# Nanobody mutations against a putative aldolase from Albidiferax ferrireducens

The target is a putative 4-hydroxy-4-methyl-2-oxoglutarate aldolase, or possibly one domain of it: MTPSFATCDLCDAHKNDVSGAFRVLPPVFRDFGGVRQFCGPVVTVKCFEDNSSVKAAVESVGYQETPAGRVGKVLVVDGGGSLRRALLGGNLGAAAARNGWAGVVIDGCVRDVSELAAVGLGIRALASMPLPTEKRGEGQSDLALQIQGVWVRPGDWLYADEDGMVLAAGRLV

The starting binder is a 115-residue nanobody: QLQLVESGGGLVQAGGSMRLSCAASRNIIALVVGWHRQAPGKQRELVAKINIEYTSYADSVKGRFTISRDNTKNTVYLQMNSLKVEDTAVYYCAAGFPRSKNAYWGQGTQVTVSS

Co-folded model of the target and the binder:
């Protein structure tokens, strides 16, 4: 088995970093996916109760080539923290896994939790909500986000495990 | 994957010095990096290790070997002084997260100490 990171170890290594390059997401996200540990370069979407941009992202190629090999990306969705409608369900979760995404982190809700738990994808969200969003073609990609008070930018790397999620301005491992 | 490449091995007379290098393909600041050695007919043993908080050494090399790192080069060094014939072994670099049971391993470099 290949050695894997621990977010606790990453925090221990960076606990005195005051530059803002290393950040820790607050512990308000629940684990909904079939993969409990994941990491990758961040792709951002900002939307509000409209998952058109989430759909477009997860239906696109979810990996990138690096000098060290192919890596799955992590989609970070600023859904405004809305608890009223789900931005991602079983079909979109399956699409993200098929397209090579490492994970999806949603400041908002998901649905189809039994289906999502079987998908080979990291999934973090605030809660489950059975009511879906509309698809009105709204949302923006490639923006800097503030997720639960923490800046998340395209090109950051996100690392997630059972203890939580951390971000760095570049690849740590 | 993280790749580790050892270098600096070779033949040296007893009492001499040698410096081994372990070049990593990526950032190693969060990792524990260690040098291990395996002499013919013996089990592989930890020689020295380093992380951000500490260094430690096997009793057999204390005072003679120094482990250090250069984070800008993603490289860990083992400075070996006052070498003894008993130090003859293949030296391996290994790196892993402190909480992980598994490590990445290099392919090793031969150190031979002649009397």
């Amino acid at each position: 088995m290949t050695p894997s990171f621990a977010t606790c170890d990453l925090c221990d290594a960076h606990k005195n970093d005051v530059s803002g390059a290393f950040r820790v997401l607050p512990p308000v996200f629940r684990d909904f996916g079939g993969v409990r540990q994941f990491c990758g370069p961040v792709v951002t979407v900002k939307c509000f109760e409209d998952n058109s941009s989430v759909k477009a992202a997860v239906e696109s190629v979810g990996y990138q080539e690096t000098p060290a090999g192919r890596v799955g990306k992590v989609l970070v969705v600023d859904g405004g923290g809305s608890l009223r409608r789900a931005l991602l369900g079983g079909n979109l979760g399956a699409a993200a896994a098929r397209n090579g995404w490492a994970g999806v982190v949603i400041d908002g809700c998901v649905r189809d939790v039994s289906e999502l738990a079987a998908v080979g994808l990291g999934i973090r969200a605030l809660a489950s909500m059975p009511l879906p969003t509309e698809k009105r073609g709204e949302g923006q990609s490639d923006l800097a986000l503030q997720i639960q008070g923490v800046w998340v930018r395209p090109g950051d790397w996100l690392y997630a495990d059972e203890d939580g999620m951390v971000l760095a301005a570049g690849r740590l491992v | 994957q993280l790749q580790l490449v050892e270098s600096g091995g070779g033949l040296v007379q007893a009492g001499g010095s040698m410096r081994l290098s372990c070049a990593a393909s990526r950032n190693i600041i969060a990792l524990v990096v260690g040098w291990h050695r395996q002499a013919p007919g013996k089990q592989r043993e930890l020689v020295a290790k380093i992380n951000i908080e500490y260094t430690s050494y096997a009793d057999s090399v204390k005072g003679r070997f120094t482990i250090s790192r250069d984070n800008t080069k993603n490289t860990v060094y083992l400075q070996m002084n006052s070498l003894k014939v008993e130090d003859t072994a293949v030296y391996y670099c290994a790196a892993g997260f402190p909480r992980s049971k598994n490590a990445y391993w290099g392919q090793g470099t031969q150190v031979t100490v002649s009397s």

The site on the target comprises helical residues C8, D9, L10, D12, A13 and H14, and loop residues S4, F5, A6, K15, L172 and V173. Numbering is sequential along each chain and follows no antibody scheme. Every structure and change in binding described here is computed, not measured. Each variant is compared with its parent sequence, the best design so far.

## I29→K and I52→V

With these mutations, the variant is predicted to slightly outperform the starting sequence, and it becomes the parent. The starting binder cannot be placed reliably on the target. Now K29 in CDR1 lies against target A13 and H14, and V52 in CDR2 also meets A13. Lysine may suit a partly exposed position and the smaller valine may fit closer to the helix, but their effects are not separated.

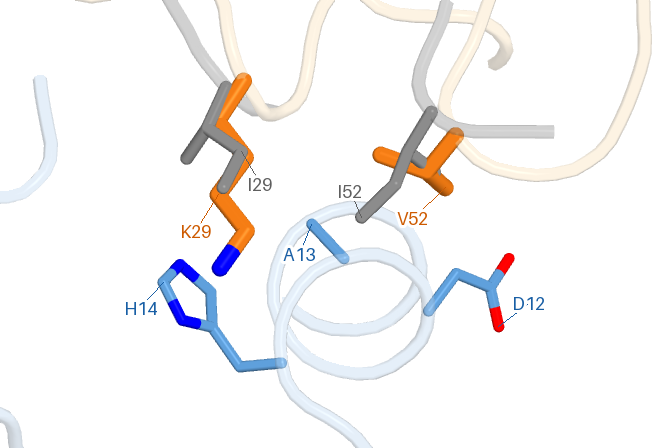
I29→K and I52→V beside target D12, A13 and H14, with old side chains gray, new ones orange and target residues blue. Only one of the repeated predictions is pictured each time, with dashes for its possible hydrogen bonds; a bond that most other predictions lack is treated as absent in the text.

## F97→W and A103→R

The predicted affinity conferred by this CDR3 pair trails that of the parent sequence, which is retained. In the parent, F97 rests against target P3, S4, F5, D9 and V173, while binder A103 makes no lasting contact. The variant has no dependable binding geometry, so either the larger ring or the added charge could be responsible.

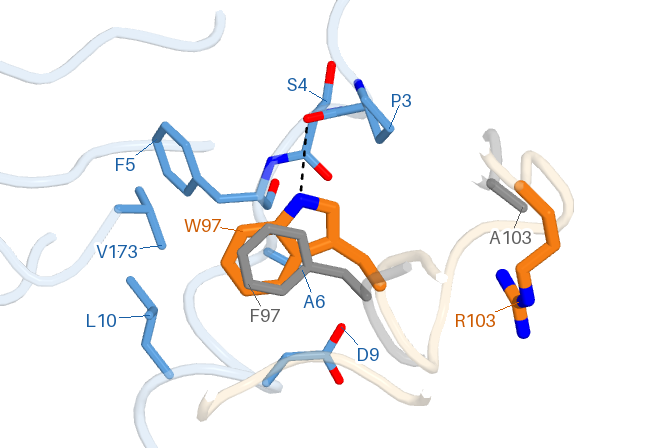
F97→W and A103→R, with target residues including F5, D9 and V173.

## K29→I and P98→R

Carrying these mutations, the binder is impaired in modelled binding, and neither is kept. The parent's K29 touches target A13 and H14, and its P98 touches target D9. Arginine might seem a natural partner for that aspartate, yet the variant does not dock convincingly. Losing proline's rigidity may matter, as may reverting position 29.

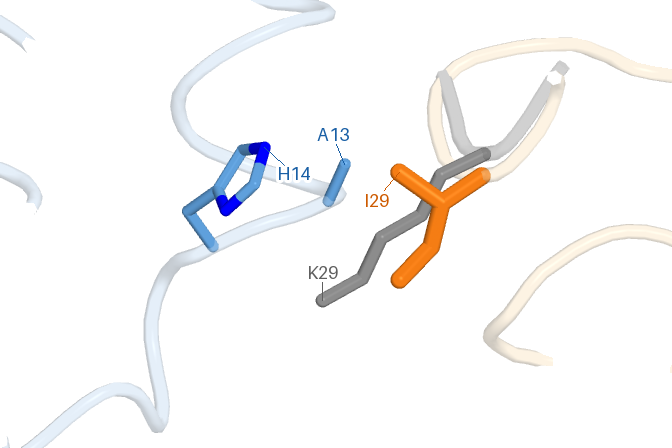
K29→I beside target A13 and H14.

## R26→L and S100→N

This pair leaves the binder about as sticky toward the target in the prediction, so the parent sequence stays. In CDR1, L26 removes a positive charge near target R171 and contacts target P3 and V173. Where binder S100 only grazes target S4, N100 hydrogen-bonds to it, including its backbone. Binder N27 and A30 gain contact with target L172 and L10, respectively, while F97 loses target D9. The added contacts bring no clear benefit.

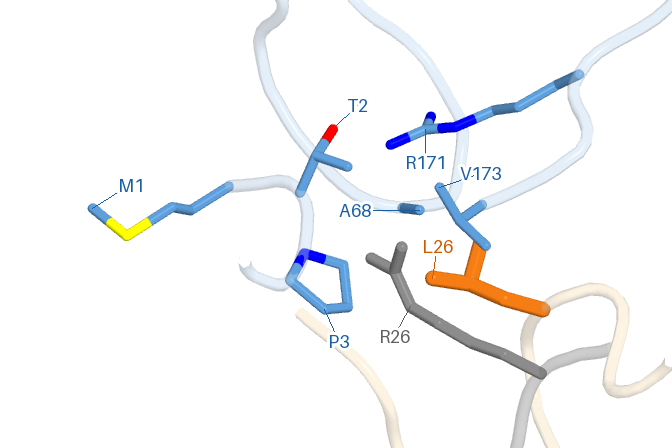
R26→L, with target residues including P3, R171 and V173.

## F97→W and P98→R

These mutations give a worse predicted binder and are dropped. They replace adjacent CDR3 residues that both touch target D9 in the parent, and no reliable complex emerges. Enlarging one while freeing the backbone of the other may unsettle the loop.

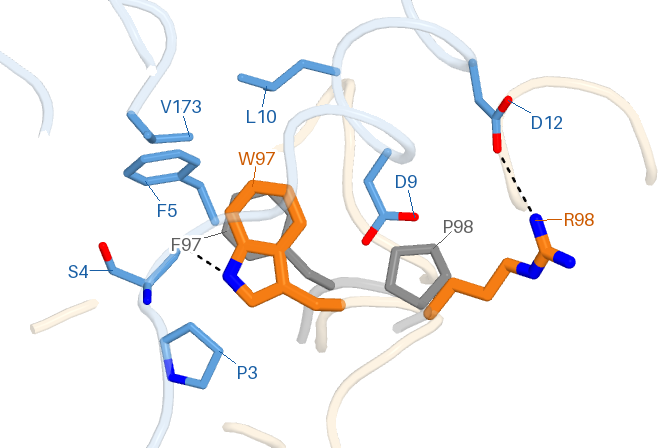
F97→W and P98→R, with target residues including F5, D9 and D12.

## L31→M, F97→W and P98→R

Computed affinity after these mutations turns out lower, and the parent sequence stands. Its L31, in CDR1, has no consistent target contact. A flexible methionine there does not rescue the two CDR3 mutations, and the binder's placement is again uncertain.

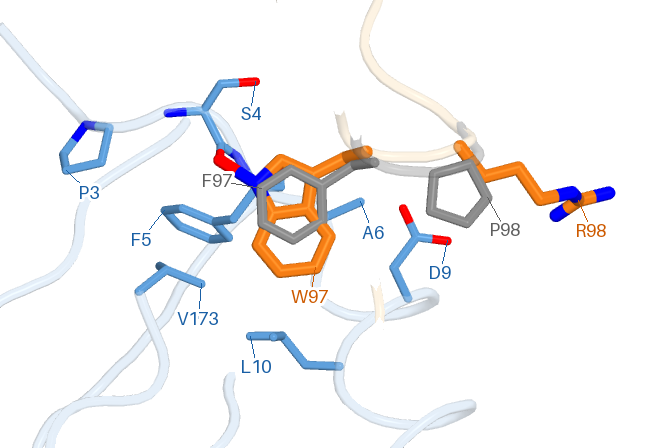
F97→W and P98→R, with target residues including S4, F5 and D9.

## F97→W and S100→L

With this pair in place, the parent sequence is predicted to be outperformed, and both mutations carry forward. W97 keeps the contacts with target S4, F5, D9 and V173, trades P3 for L10, and hydrogen-bonds to the S4 backbone. Tryptophan has a ring NH to donate, which phenylalanine lacks. L100 replaces a glancing touch on target S4 with nonpolar contact against F5.

Because F97→W also appears in three losing variants, its value seems to depend on the accompanying mutations. Leucine may support the larger ring or supply much of the gain itself.

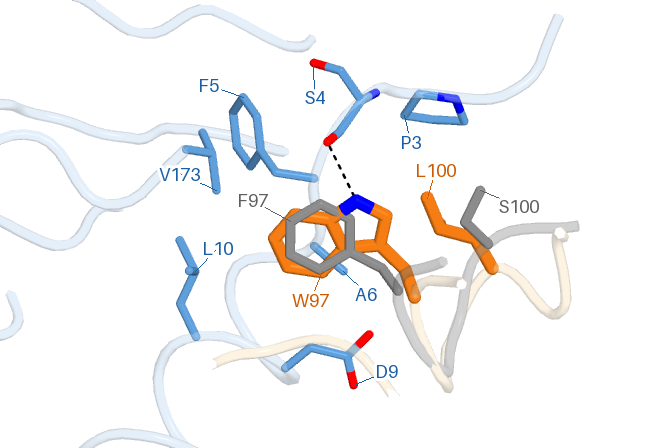
F97→W and S100→L, with target residues including S4, F5 and L10.

## K29→I, P98→F and K101→R

The expected affinity of this variant falls far below the parent's, and it is discarded. In the parent, K29 meets target H14, P98 meets target D9, and K101 has no stable partner. The variant cannot be positioned with confidence. Both variants restoring I29 lose, but both also alter position 98, leaving the cause open.

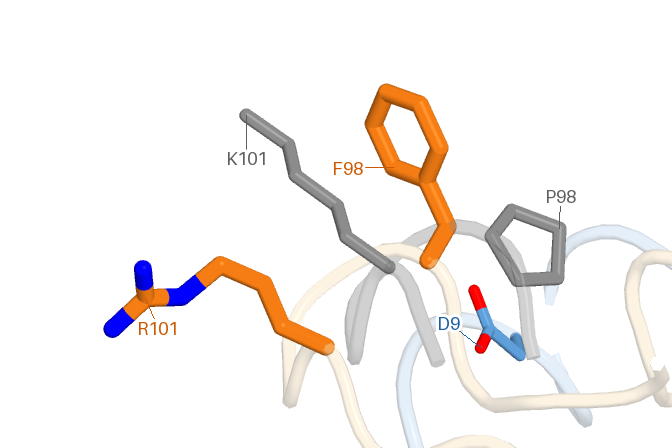
P98→F and K101→R, with target D9.

## W97→N and R99→K

Carrying these mutations, the binder is greatly impaired in predicted binding, so the parent remains. Its R99 lies along target C8 and D9, makes a backbone hydrogen bond to D9, and forms salt bridges with D9 and D12. The variant has no trustworthy pose. Lysine keeps the charge but lacks arginine's broad, forked end, and asparagine is probably too small to cover the patch under W97.

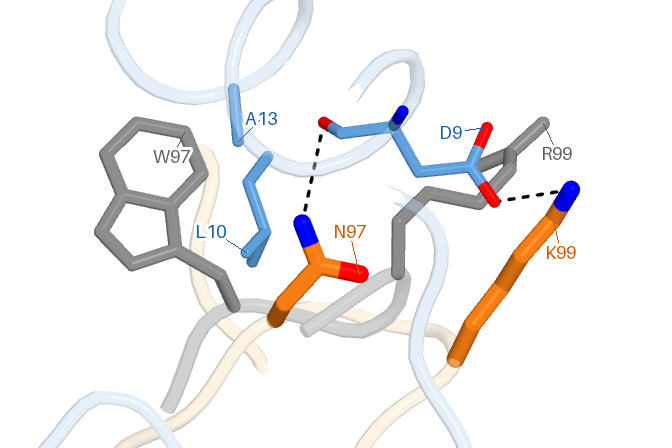
W97→N and R99→K with target D9, L10 and A13, the old binder superimposed on the new pose.

## V52→Y and E53→H

In the model, this CDR2 pair renders the binder far less sticky, and it is rejected. The parent's V52 sits against target A13, and its E53 forms a salt bridge with target K15. Tyrosine may crowd the helix, and histidine gives up the negative charge, but the variant's placement is too uncertain to tell which matters.

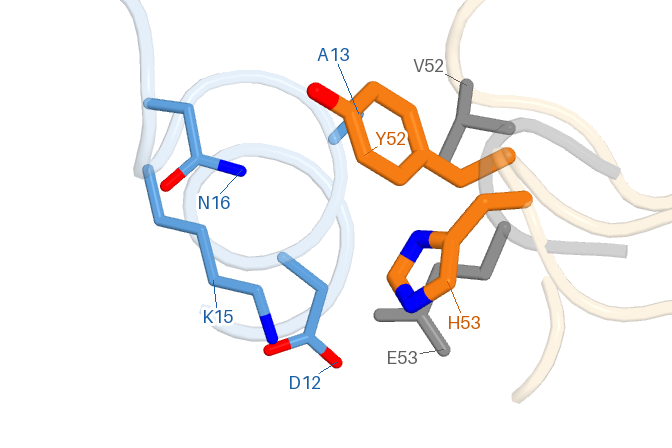
V52→Y and E53→H near target D12, A13, K15 and N16.

## N51→Y and N102→E

These mutations make a far worse predicted binder, and the parent sequence is unchanged. Neither N51 in CDR2 nor N102 in CDR3 holds a steady target contact in the parent, and the variant yields no credible complex. The contacts do not explain this loss.

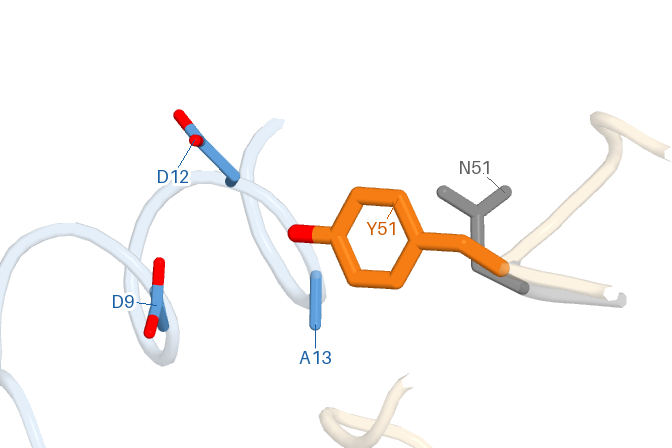
N51→Y near target D9, D12 and A13.

## R26→K and R99→T

Predicted affinity following this pair turns out much lower, and neither mutation is adopted. K26 preserves the positive charge that lies near target R171 in the parent, while T99 cannot form salt bridges with target D9 and D12. That loss is the likelier cause, although there is no reliable structure to confirm it.

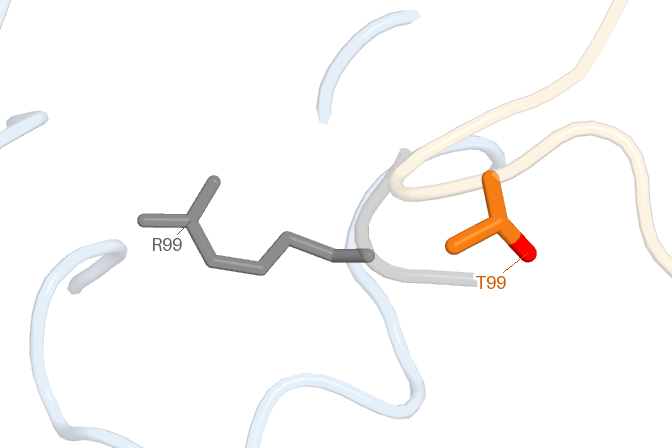
R99→T, with the old binder superimposed on the new pose and no target residue near enough to draw.

## N51→Y, P98→Y and N102→E

With all three mutations, the variant is expected to outperform the parent sequence, and it takes its place. Y51 now touches and hydrogen-bonds to target D9 and D12. Y98 makes a backbone hydrogen bond to D9, where proline only packs, and E102 hydrogen-bonds to target S4. Binder V52 also gains target D12, and W97 gains target A6.

Only P98→Y distinguishes this variant from the losing combination of N51→Y and N102→E, so it accounts for the rescue in that background. It may let CDR3 adopt a shape that accommodates the other two. Replacing proline is no general remedy, since the R98 and F98 variants lose in other backgrounds.

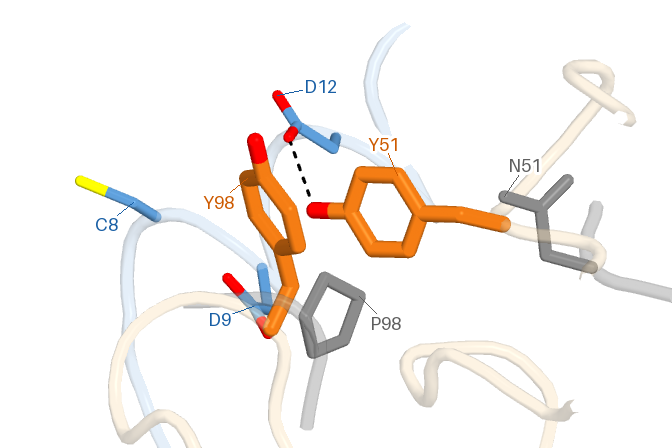
N51→Y and P98→Y near target C8, D9 and D12.

## W97→F and E102→N

The computed affinity conferred by these reversions trails the parent's by a wide margin, and they are not kept. F97 retains most of tryptophan's contacts but loses target L10 and the hydrogen bond to the S4 backbone. N102 still hydrogen-bonds to target S4, and binder L100 gains target A6. This points toward position 97, although the lost charge at 102 may contribute.

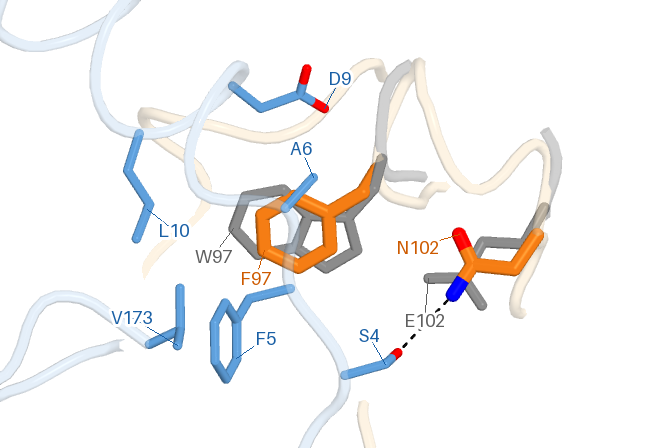
W97→F and E102→N, with target residues including S4, F5 and L10.

## The design with I29→K, N51→Y, I52→V, F97→W, P98→Y, S100→L and N102→E

The best design overall is: QLQLVESGGGLVQAGGSMRLSCAASRNIKALVVGWHRQAPGKQRELVAKIYVEYTSYADSVKGRFTISRDNTKNTVYLQMNSLKVEDTAVYYCAAGWYRLKEAYWGQGTQVTVSS

It is predicted to bind far better than the starting sequence, and its interface is modelled with moderate confidence.

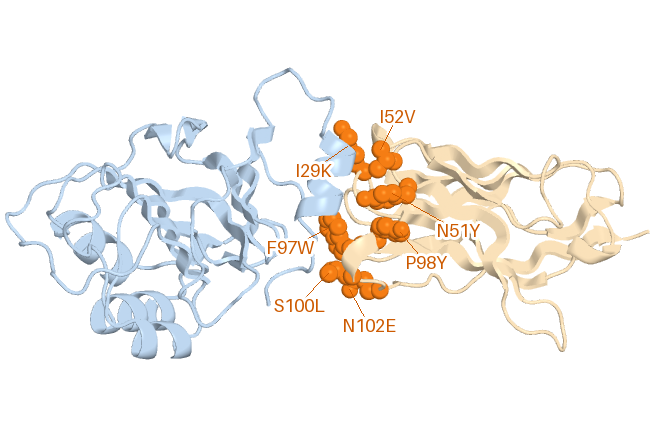
The final complex, with the target pale blue, the binder pale orange and side chains that differ from the start as orange spheres.

## What this target wants from a binder

The predictions favor an interface led by CDR3. Tryptophan at binder position 97 spans target S4, F5, A6, D9, L10 and V173 and hydrogen-bonds to the S4 backbone, while a nonpolar leucine at 100 covers F5. The target's acidic D9 and D12 are met by arginine at 99 and a hydrogen-bonding tyrosine at 51. That tyrosine and the glutamate at 102, which reaches target S4, are favored here only alongside tyrosine at 98. Along the target helix, the preferred designs have a compact valine at 52, lysine at 29 against A13 and H14, and alanine at 30 against L10.

The predictions disfavor variants that replace binder R99, shrink W97, put arginine at 98, restore isoleucine at 29, or combine a bulky residue at 52 with loss of E53. All of these come from combined mutations, so each is best judged together with the changes that accompany it.